# Mutating an antibody Fv against a bacterial nucleotidyltransferase domain

The target was a bacterial polymerase beta nucleotidyltransferase domain-containing protein, possibly just one domain of it, and the binder was an antibody Fv. None of these antibodies was made or assayed; all structures and binding effects are computed predictions.

Target sequence: MKFDKAVLFGSYVAGRPEEYSDIDIGLFMDRLDDNVDYLKLMSSLYHVAMEIDVLIEPHLFIREEDKSGFGEEIEKKGVVIEENR

Starting Fv: VH: QVQLQQPGAELVQPGTSVRLSCKASGYTFTKGIMHWVKQRPGQGLEWIGEIIIKAGLANYNEKFKTKATLTVDKSSSTAYMQLSSLTSEDSAVYYCTRFELRKKVLAYWGQGTLVTVSA VL: DIQMTQSPASLSASVGETVTITCRASGNIDDNVAWYQQKQGKSPQLLVYNGDNREDGVPSRFSGSESGTQYSLKINSLQPEDFGSYYCQHGSWLYITFGSGTKLELK

Computed backbone of the complex, before any changes:
């Protein structure tokens, strides 16, 4: 699975995190391969994230499927943690 | 200490549904992943599925995809499995078991609920 | 789908003997393999995981090993409390498969 960018957003960026606040991590890719089951991918992301820290909330953003523009906004306003091209 | 409390038995009629409960204590329920396992009398263990509690996100063994539905009630720290359209093939012990993320194993098991589907 | 072929299906042995139970995966797996003991009327209990890691409280006479796609549980010097059923498990968070089980009986 190849994500080209990871972004921190939510209360850790735009607000004041509380004890037990989720750590919102956006993971970006241009498109999802046709053979990938989305729900199984999200389950894998939750398993990996929870193994690191149970407060991590993974969010998958697929740019070609971003009809509302929400992913684009997160990518622009969030704090980049990891970027690969 | 982690404990998973299940009712000991359920007697149900064919064609109906039953909802099995698994009440968790001794850990933060929402930080966990609950699995369910079937064991028919004298038979082996059969994985039904998992539910990632914080997300409410369930994954199923294909064999059980239309038979079982996994849900949670976070406020009561209880996981549920509903079994639908019951037949005699559904008579079994059903375990809830908590996945240990670091070890990647099913480390904590409930005592099991014996479901008997009467004729 | 990965199949786990567990053998033998049943095994008779005497106290003090050493036995080995085997699971073979149908293909390459990169997930952990675990072993469980189940005594009559009880829930399964974890014995060994990720190769030769014993769960707390499990006697040292239990050990695991792997070679290629073959995974084994060895029980040195059987004790009376070791009789029961044993299951291997492979998989991770998304898919779990149990072996068919081995019933270990007193000869």
């Amino acid at each position: 699975m190849k994500f080209d960018k990871a972004v921190l957003f939510g209360s850790y960026v735009a607000g004041r995190p509380e004890e037990y606040s989720d750590i919102d991590i956006g993971l970006f890719m241009d498109r999802l391969d046709d053979n990938v089951d989305y729900l199984k991918l999200m389950s894998s992301l939750y398993h990996v994230a929870m193994e690191i820290d149970v407060l991590i909330e993974p969010h998958l953003f697929i740019r070609e499927e971003d009809k509302s523009g929400f992913g684009e906004e997160i990518e622009k306003k969030g704090v980049v943690i990891e970027e690969n091209r | 200490q982690v404990q998973l409390q299940q009712p000991g038995a359920e007697l149900v009629q064919p064609g109906t549904s039953v909802r099995l409960s698994c009440k968790a204590s001794g850990y933060t329920f929402t930080k966990g992943i609950m699995h369910w396992v079937k064991q028919r009398p004298g038979q082996g263990l059969e994985w039904i599925g998992e539910i990632i509690i914080k997300a409410g996100l369930a994954n199923y063994n294909e064999k059980f995809k239309t038979k079982a539905t996994l849900t949670v009630d976070k406020s009561s720290s209880t996981a549920y499995m509903q079994l639908s359209s019951l037949t005699s093939e559904d008579s079994a012990v059903y375990y809830c078991t908590r996945f240990e993320l670091r070890k990647k194993v099913l480390a904590y098991w409930g005592q099991g609920t014996l479901v008997t589907v009467s004729a | 789908d990965i199949q786990m072929t567990q053998s033998p299906a049943s095994l008779s042995a005497s106290v003090g003997e050493t036995v080995t139970i085997t699971c073979r995966a149908s293909g390459n797996i990169d997930d952990n393999v675990a072993w469980y003991q189940q005594k009559q009327g009880k829930s399964p209990q974890l014995l060994v995981y990720n190769g030769d890691n014993r769960e707390d409280g499990v006697p040292s006479r239990f050990s695991g090993s792997e070679s290629g796609t073959q995974y084994s549980l060895k029980i040195n010097s059987l004790q009376p409390e070791d009789f029961g059923s044993y299951y291997c498990q492979h998989g991770s968070w998304l898919y779990i498969t149990f072996g068919s089980g081995t019933k270990l009986e007193l000869k």

Residues are numbered sequentially along each chain, not by an antibody scheme. Antibody residues are labelled heavy or light; all others belong to the target.

The starting design sat along a target helix and the loop following it. In CDR-H2, heavy I52, A55 and L57 together covered M42, S43, Y46 and H47, while heavy E50 hydrogen-bonded to H47 and heavy N59 to S43. Heavy K54 lay against Y46 and M50, bonded to the backbone of V54 and I56, and formed a salt bridge with E57.

Around this loop, heavy K31 met V54, heavy I33 met H47 and heavy L101 met M50. Light W93 rested against H47 and V48, and light L94 against S43. Each variant was built from and compared with the working design, the best one up to that point.

## Heavy G32Y, E50D and F99L

With heavy G32Y, E50D and F99L together, predicted affinity was about unchanged. The shorter aspartate kept the hydrogen bond to H47 but lost the glutamate's packing there. Heavy positions 32 and 99 only grazed M50 and H47, respectively, before and after.

Elsewhere, heavy N59 switched its hydrogen bond from S43 to K40, and light W93 gained one to E51. Gains and losses may have cancelled, and the starting design stayed in place.

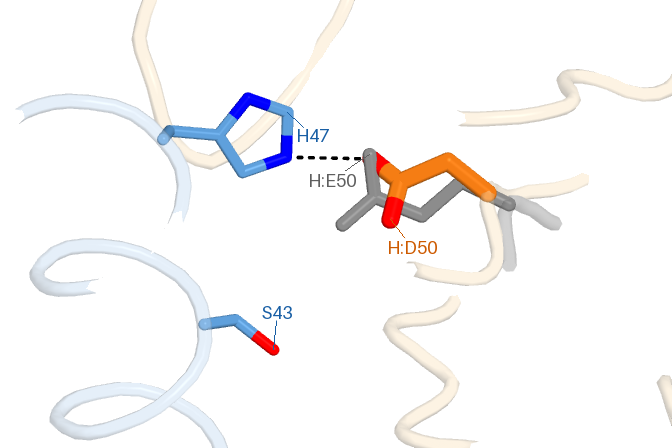
Heavy E50D near S43 and H47, with the old side chain in gray, the new one in orange and target residues in blue. Here and below, any dashes link polar atoms that lie close in one sampled model; the description keeps to bonds found in a majority of the models.

## Heavy E50D

On its own, heavy E50D lowered predicted affinity. Glutamate had both bonded to and packed against H47, whereas aspartate, one methylene shorter, hardly reached it. Heavy N59 also lost its bond to S43.

The charge was the same, so reach probably mattered, and the accompanying mutations in the previous variant may have compensated. Heavy E50 was retained.

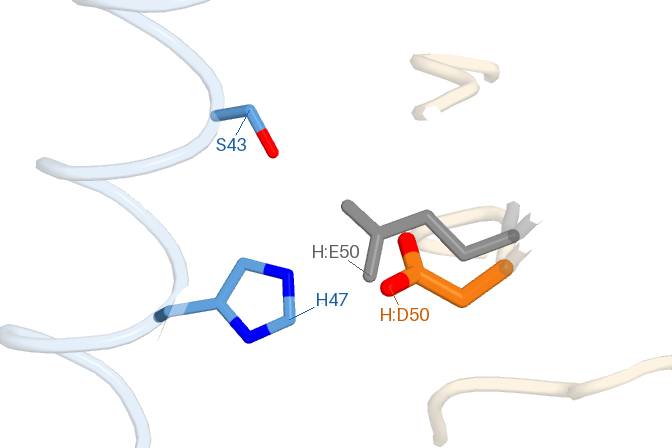
Heavy E50D with target S43 and H47.

## Heavy R102T

Heavy R102T left predicted affinity roughly level. The arginine in CDR-H3 had only brushed E51, and threonine made no lasting contact. At this stage there seemed to be little interaction to lose, and the working design kept its arginine.

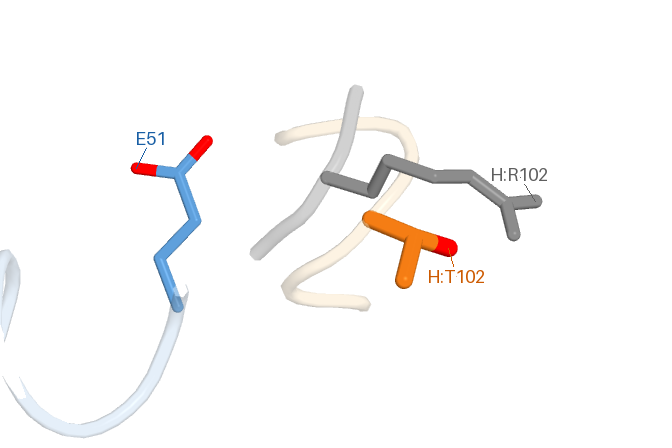
Heavy R102T with target E51.

## Light W93R

Predicted affinity rose with light W93R. Like tryptophan, the arginine in CDR-L3 lay against H47 and V48, but it added a salt bridge to E51 and a backbone hydrogen bond with H47. Arginine can offer both a stretch of hydrocarbon for packing and a charged tip for a nearby acid.

These gains apparently outweighed the loss of heavy I52's contact with H47 and of the contacts from heavy N59 and light L94 to S43. This variant became the working design.

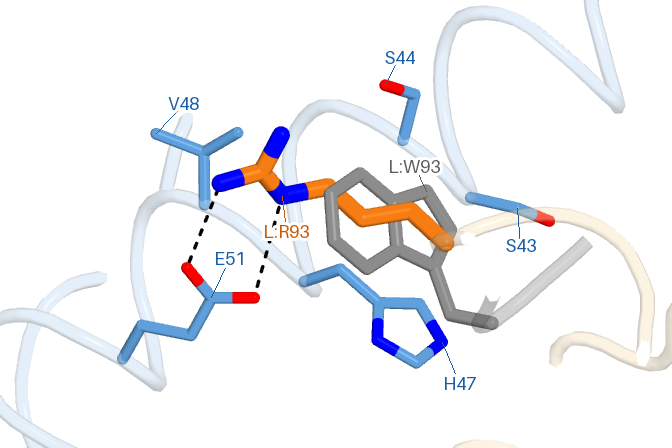
Light W93R with target S43, S44, H47, V48 and E51.

## Heavy L101V

Heavy L101V raised predicted affinity. Leucine had contacted M50, while the smaller valine contacted both M50 and E51. Next door, heavy R102 now lay against E51 and hydrogen-bonded to the backbone of E51 and I52.

A compact side chain plausibly let CDR-H3 settle closer to the end of the helix, where backbone carbonyls are often free to accept hydrogen bonds. The mutation was carried forward.

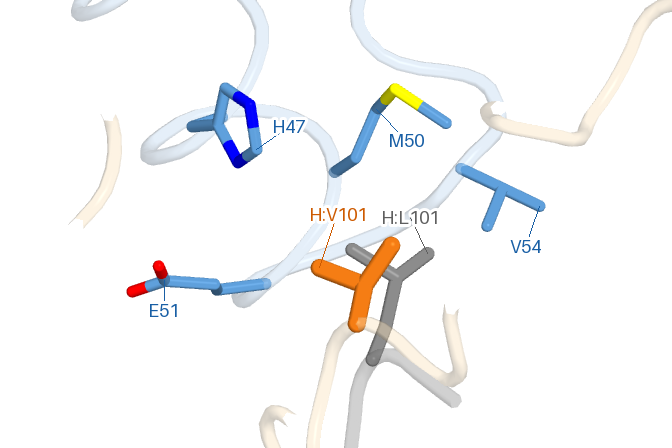
Heavy L101V with target H47, M50, E51 and V54.

## Heavy K31H and G32S with light N32Y

Combining heavy K31H, heavy G32S and light N32Y increased predicted affinity. Histidine met V54 as lysine had, serine skimmed M50 as glycine had, and neither residue at light 32 held a contact. Light L94 regained its contact with S43.

These small differences do not clearly explain the rise, and no single mutation can be credited. All three entered the working design.

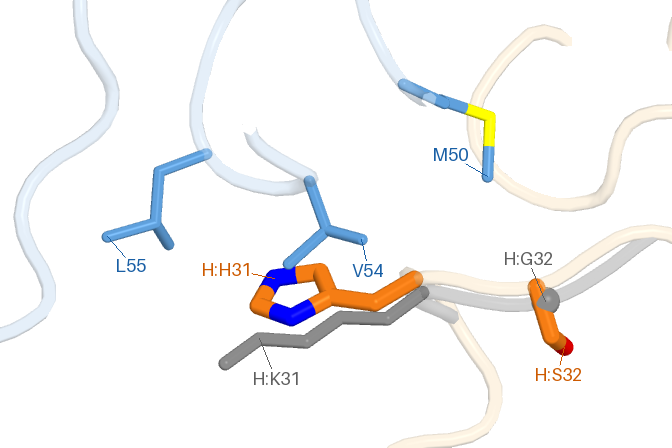
Heavy K31H and G32S with target M50, V54 and L55.

## Heavy M34V, K54R and F99Y

Predicted affinity held steady under heavy M34V, K54R and F99Y. Heavy 34 stayed out of contact, and tyrosine lay against H47 as phenylalanine now did.

Arginine at heavy 54 kept the bond to the V54 backbone, added one to I56 and formed a salt bridge with D22. However, it gave up Y46 and touched E57 without the salt bridge. This looked like an even trade, and the set was not adopted.

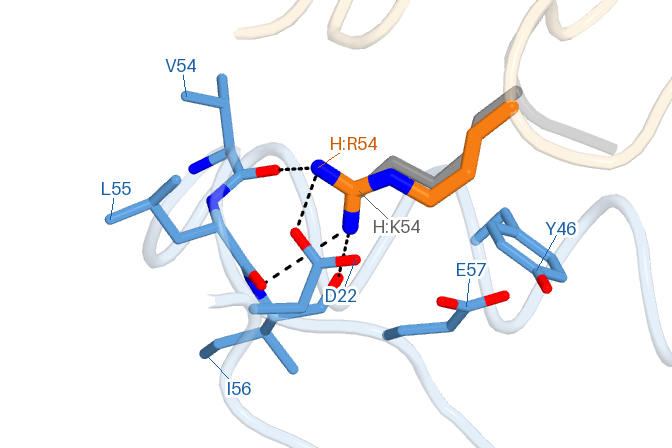
Heavy K54R with target D22, Y46, V54, L55, I56 and E57.

## Heavy F99Y

Alone, heavy F99Y made no appreciable difference to predicted affinity. Either ring rested against H47, and the added hydroxyl found no hydrogen-bond partner on the target. Phenylalanine stayed.

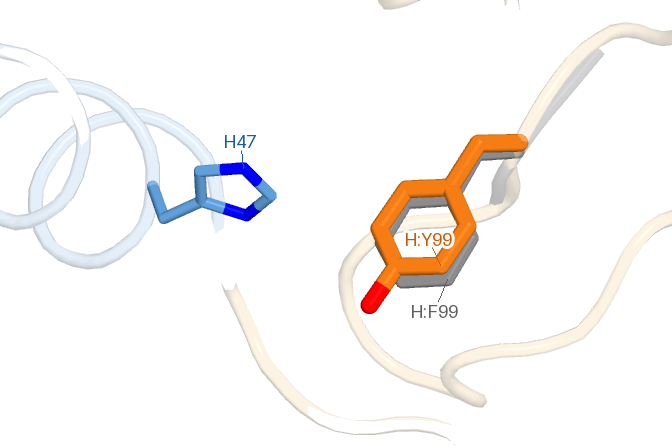
Heavy F99Y with target H47.

## Heavy V101K

Predicted affinity fell sharply with heavy V101K. Lysine still met M50, but touched V54 in place of E51 and formed no salt bridge. Heavy F99 lost H47, and heavy R102 lost both its packing and its backbone bond at E51.

The long, charged side chain probably disturbed the close fit that valine allowed, so a nearby acid was not enough to make a positive charge useful. Valine was kept.

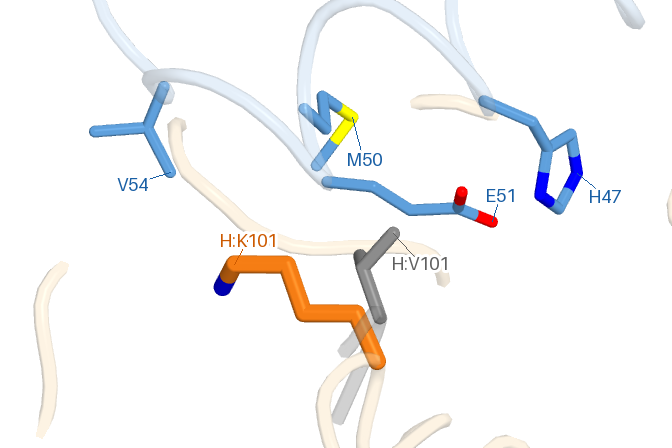
Heavy V101K with target H47, M50, E51 and V54.

## Heavy F99Y, K104R and A107D

Heavy F99Y, K104R and A107D together produced no clear shift in predicted affinity. The ring at heavy 99 still met H47, arginine preserved the salt bridge that heavy K104 made with E51, and heavy 107 remained out of contact. With like replacing like at the interface, the working design stood.

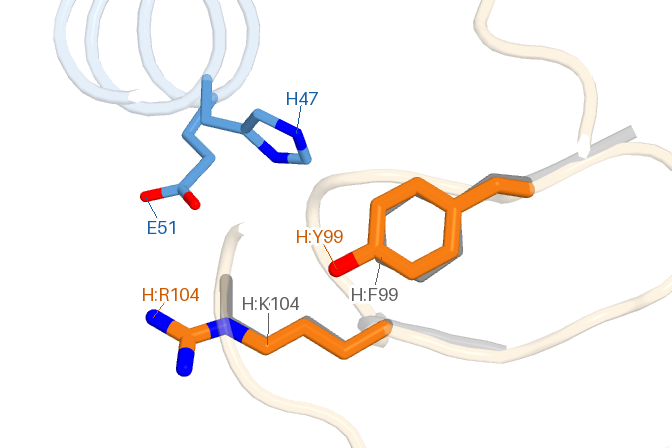
Heavy F99Y and K104R with target H47 and E51.

## Heavy I53P, K54R and F99Y

The variant carrying heavy I53P, K54R and F99Y roughly matched the working design in predicted affinity. Neither residue at heavy 53 engaged the target, and tyrosine kept the H47 contact. Arginine retained the E57 salt bridge and V54 backbone bond, exchanging Y46 for a bond to the I56 backbone. None of the three was carried forward.

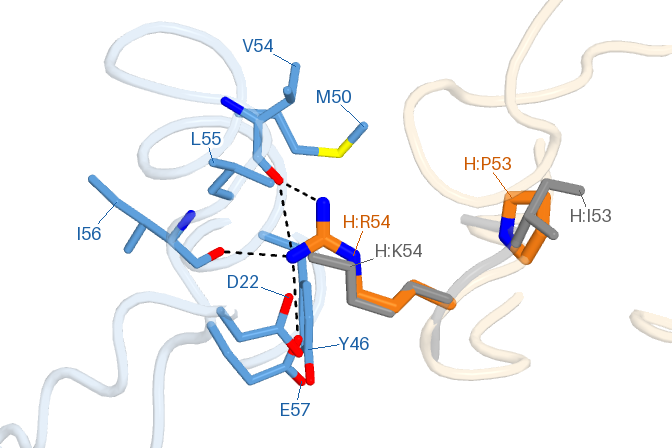
Heavy K54R and I53P with target D22, Y46, M50, V54, L55, I56 and E57.

## Heavy K54R

Predicted affinity was essentially the same with heavy K54R alone. Arginine formed salt bridges with both D22 and E57 and bonded to the V54 and I56 backbone, but again lost lysine's packing against Y46.

The extra polar contacts may only have repaid that loss and the cost of shedding water. Lysine remained.

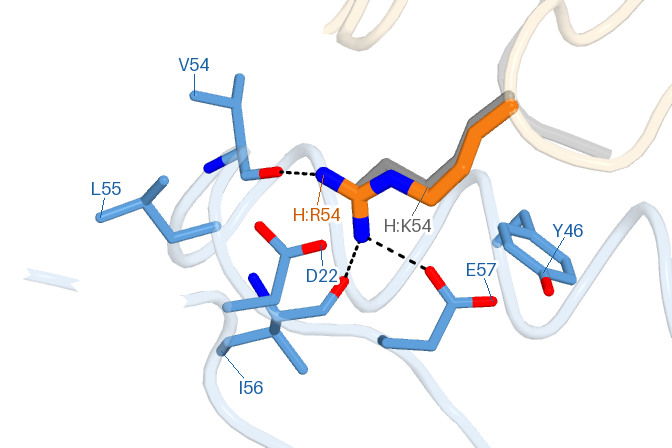
Heavy K54R with target D22, Y46, V54, L55, I56 and E57.

## Light N53S

Light N53S had little effect on predicted affinity. This CDR-L2 position made no sustained target contact with either residue, which likely explains the result. The mutation was set aside.

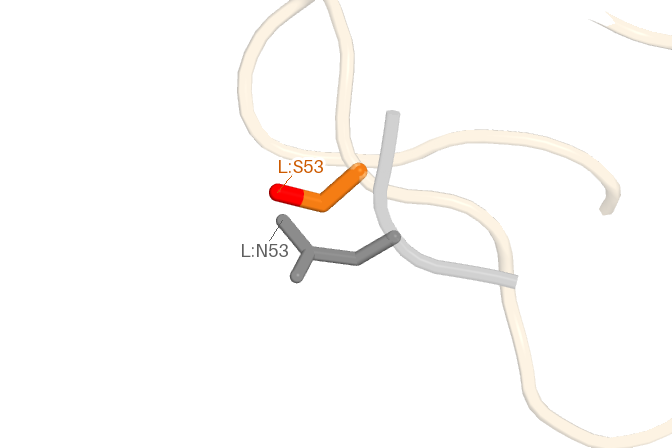
Light N53S, with no target residue near enough to be drawn.

## Heavy N59P and R102Y with light L94F

Predicted affinity dropped when heavy N59P, heavy R102Y and light L94F were combined. Proline touched L39 and S43 but could not supply asparagine's hydrogen bond to S43. Tyrosine lost the arginine's hold on E51 and I52, and phenylalanine met K40 and S44 where leucine had met S43 and H47.

Heavy L57 gained L39 and light R93 gained S44, but the new packing apparently did not replace the lost hydrogen bonds. The blame cannot be assigned to one mutation, and the set was dropped.

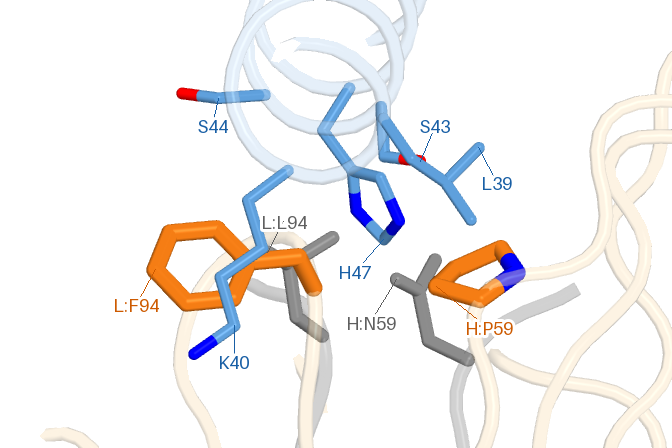
Light L94F and heavy N59P with target L39, K40, S43, S44 and H47.

## Heavy I52R and R102Q with light R93K

Heavy I52R, heavy R102Q and light R93K together caused a steep fall in predicted affinity. The variant could not be placed reliably on the target, so its contacts are unknown.

Previously, heavy I52 had lain against S43 and Y46, heavy R102 had held E51 and I52, and light R93 had spanned H47, V48 and E51. A long, charged residue may have crowded the isoleucine's site, but the three effects cannot be separated. The working design was kept.

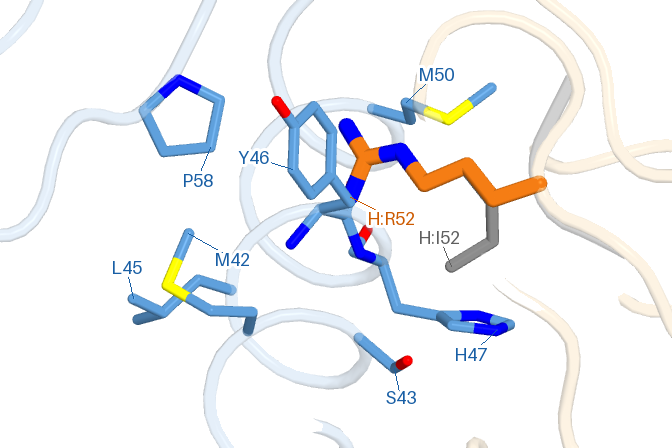
Heavy I52R, laid onto the earlier design's pose, with target M42, S43, L45, Y46, H47, M50 and P58.

## The final design

The best design carried heavy K31H, G32S and L101V with light N32Y and W93R. Its predicted affinity was far above that of the start, and its modelled interface was moderately confident.

Final Fv: VH: QVQLQQPGAELVQPGTSVRLSCKASGYTFTHSIMHWVKQRPGQGLEWIGEIIIKAGLANYNEKFKTKATLTVDKSSSTAYMQLSSLTSEDSAVYYCTRFEVRKKVLAYWGQGTLVTVSA VL: DIQMTQSPASLSASVGETVTITCRASGNIDDYVAWYQQKQGKSPQLLVYNGDNREDGVPSRFSGSESGTQYSLKINSLQPEDFGSYYCQHGSRLYITFGSGTKLELK

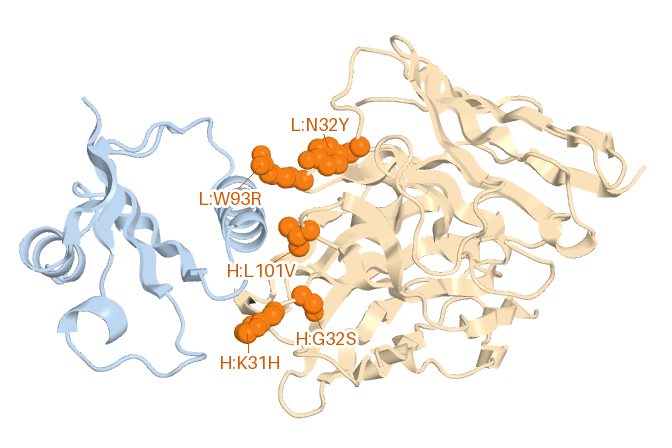
The whole final complex, with the target in pale blue, the Fv in pale orange and side chains differing from the start as orange spheres.

## What this target wants from a binder

The predictions favor close packing along the helix from M42 to M50, supplied here by heavy I33, I52, A55, L57 and F99 and light L94. H47 was central: it suited a full-length glutamate at heavy 50 and accepted either phenylalanine or tyrosine at heavy 99. Heavy N59 added a hydrogen bond to S43.

Around E51, they favor well-placed positive charge: arginine at light 93, lysine or arginine at heavy 104, and heavy R102 reaching the backbone, alongside a compact valine at heavy 101. Near the V54 backbone and E57, lysine and arginine at heavy 54 served about equally.

They disfavor shortening heavy E50 on its own and, especially, putting lysine at heavy 101. Replacing heavy I52, N59 or R102, or light R93 or L94, in the improved design also calls for caution, though that evidence comes only from combined mutations.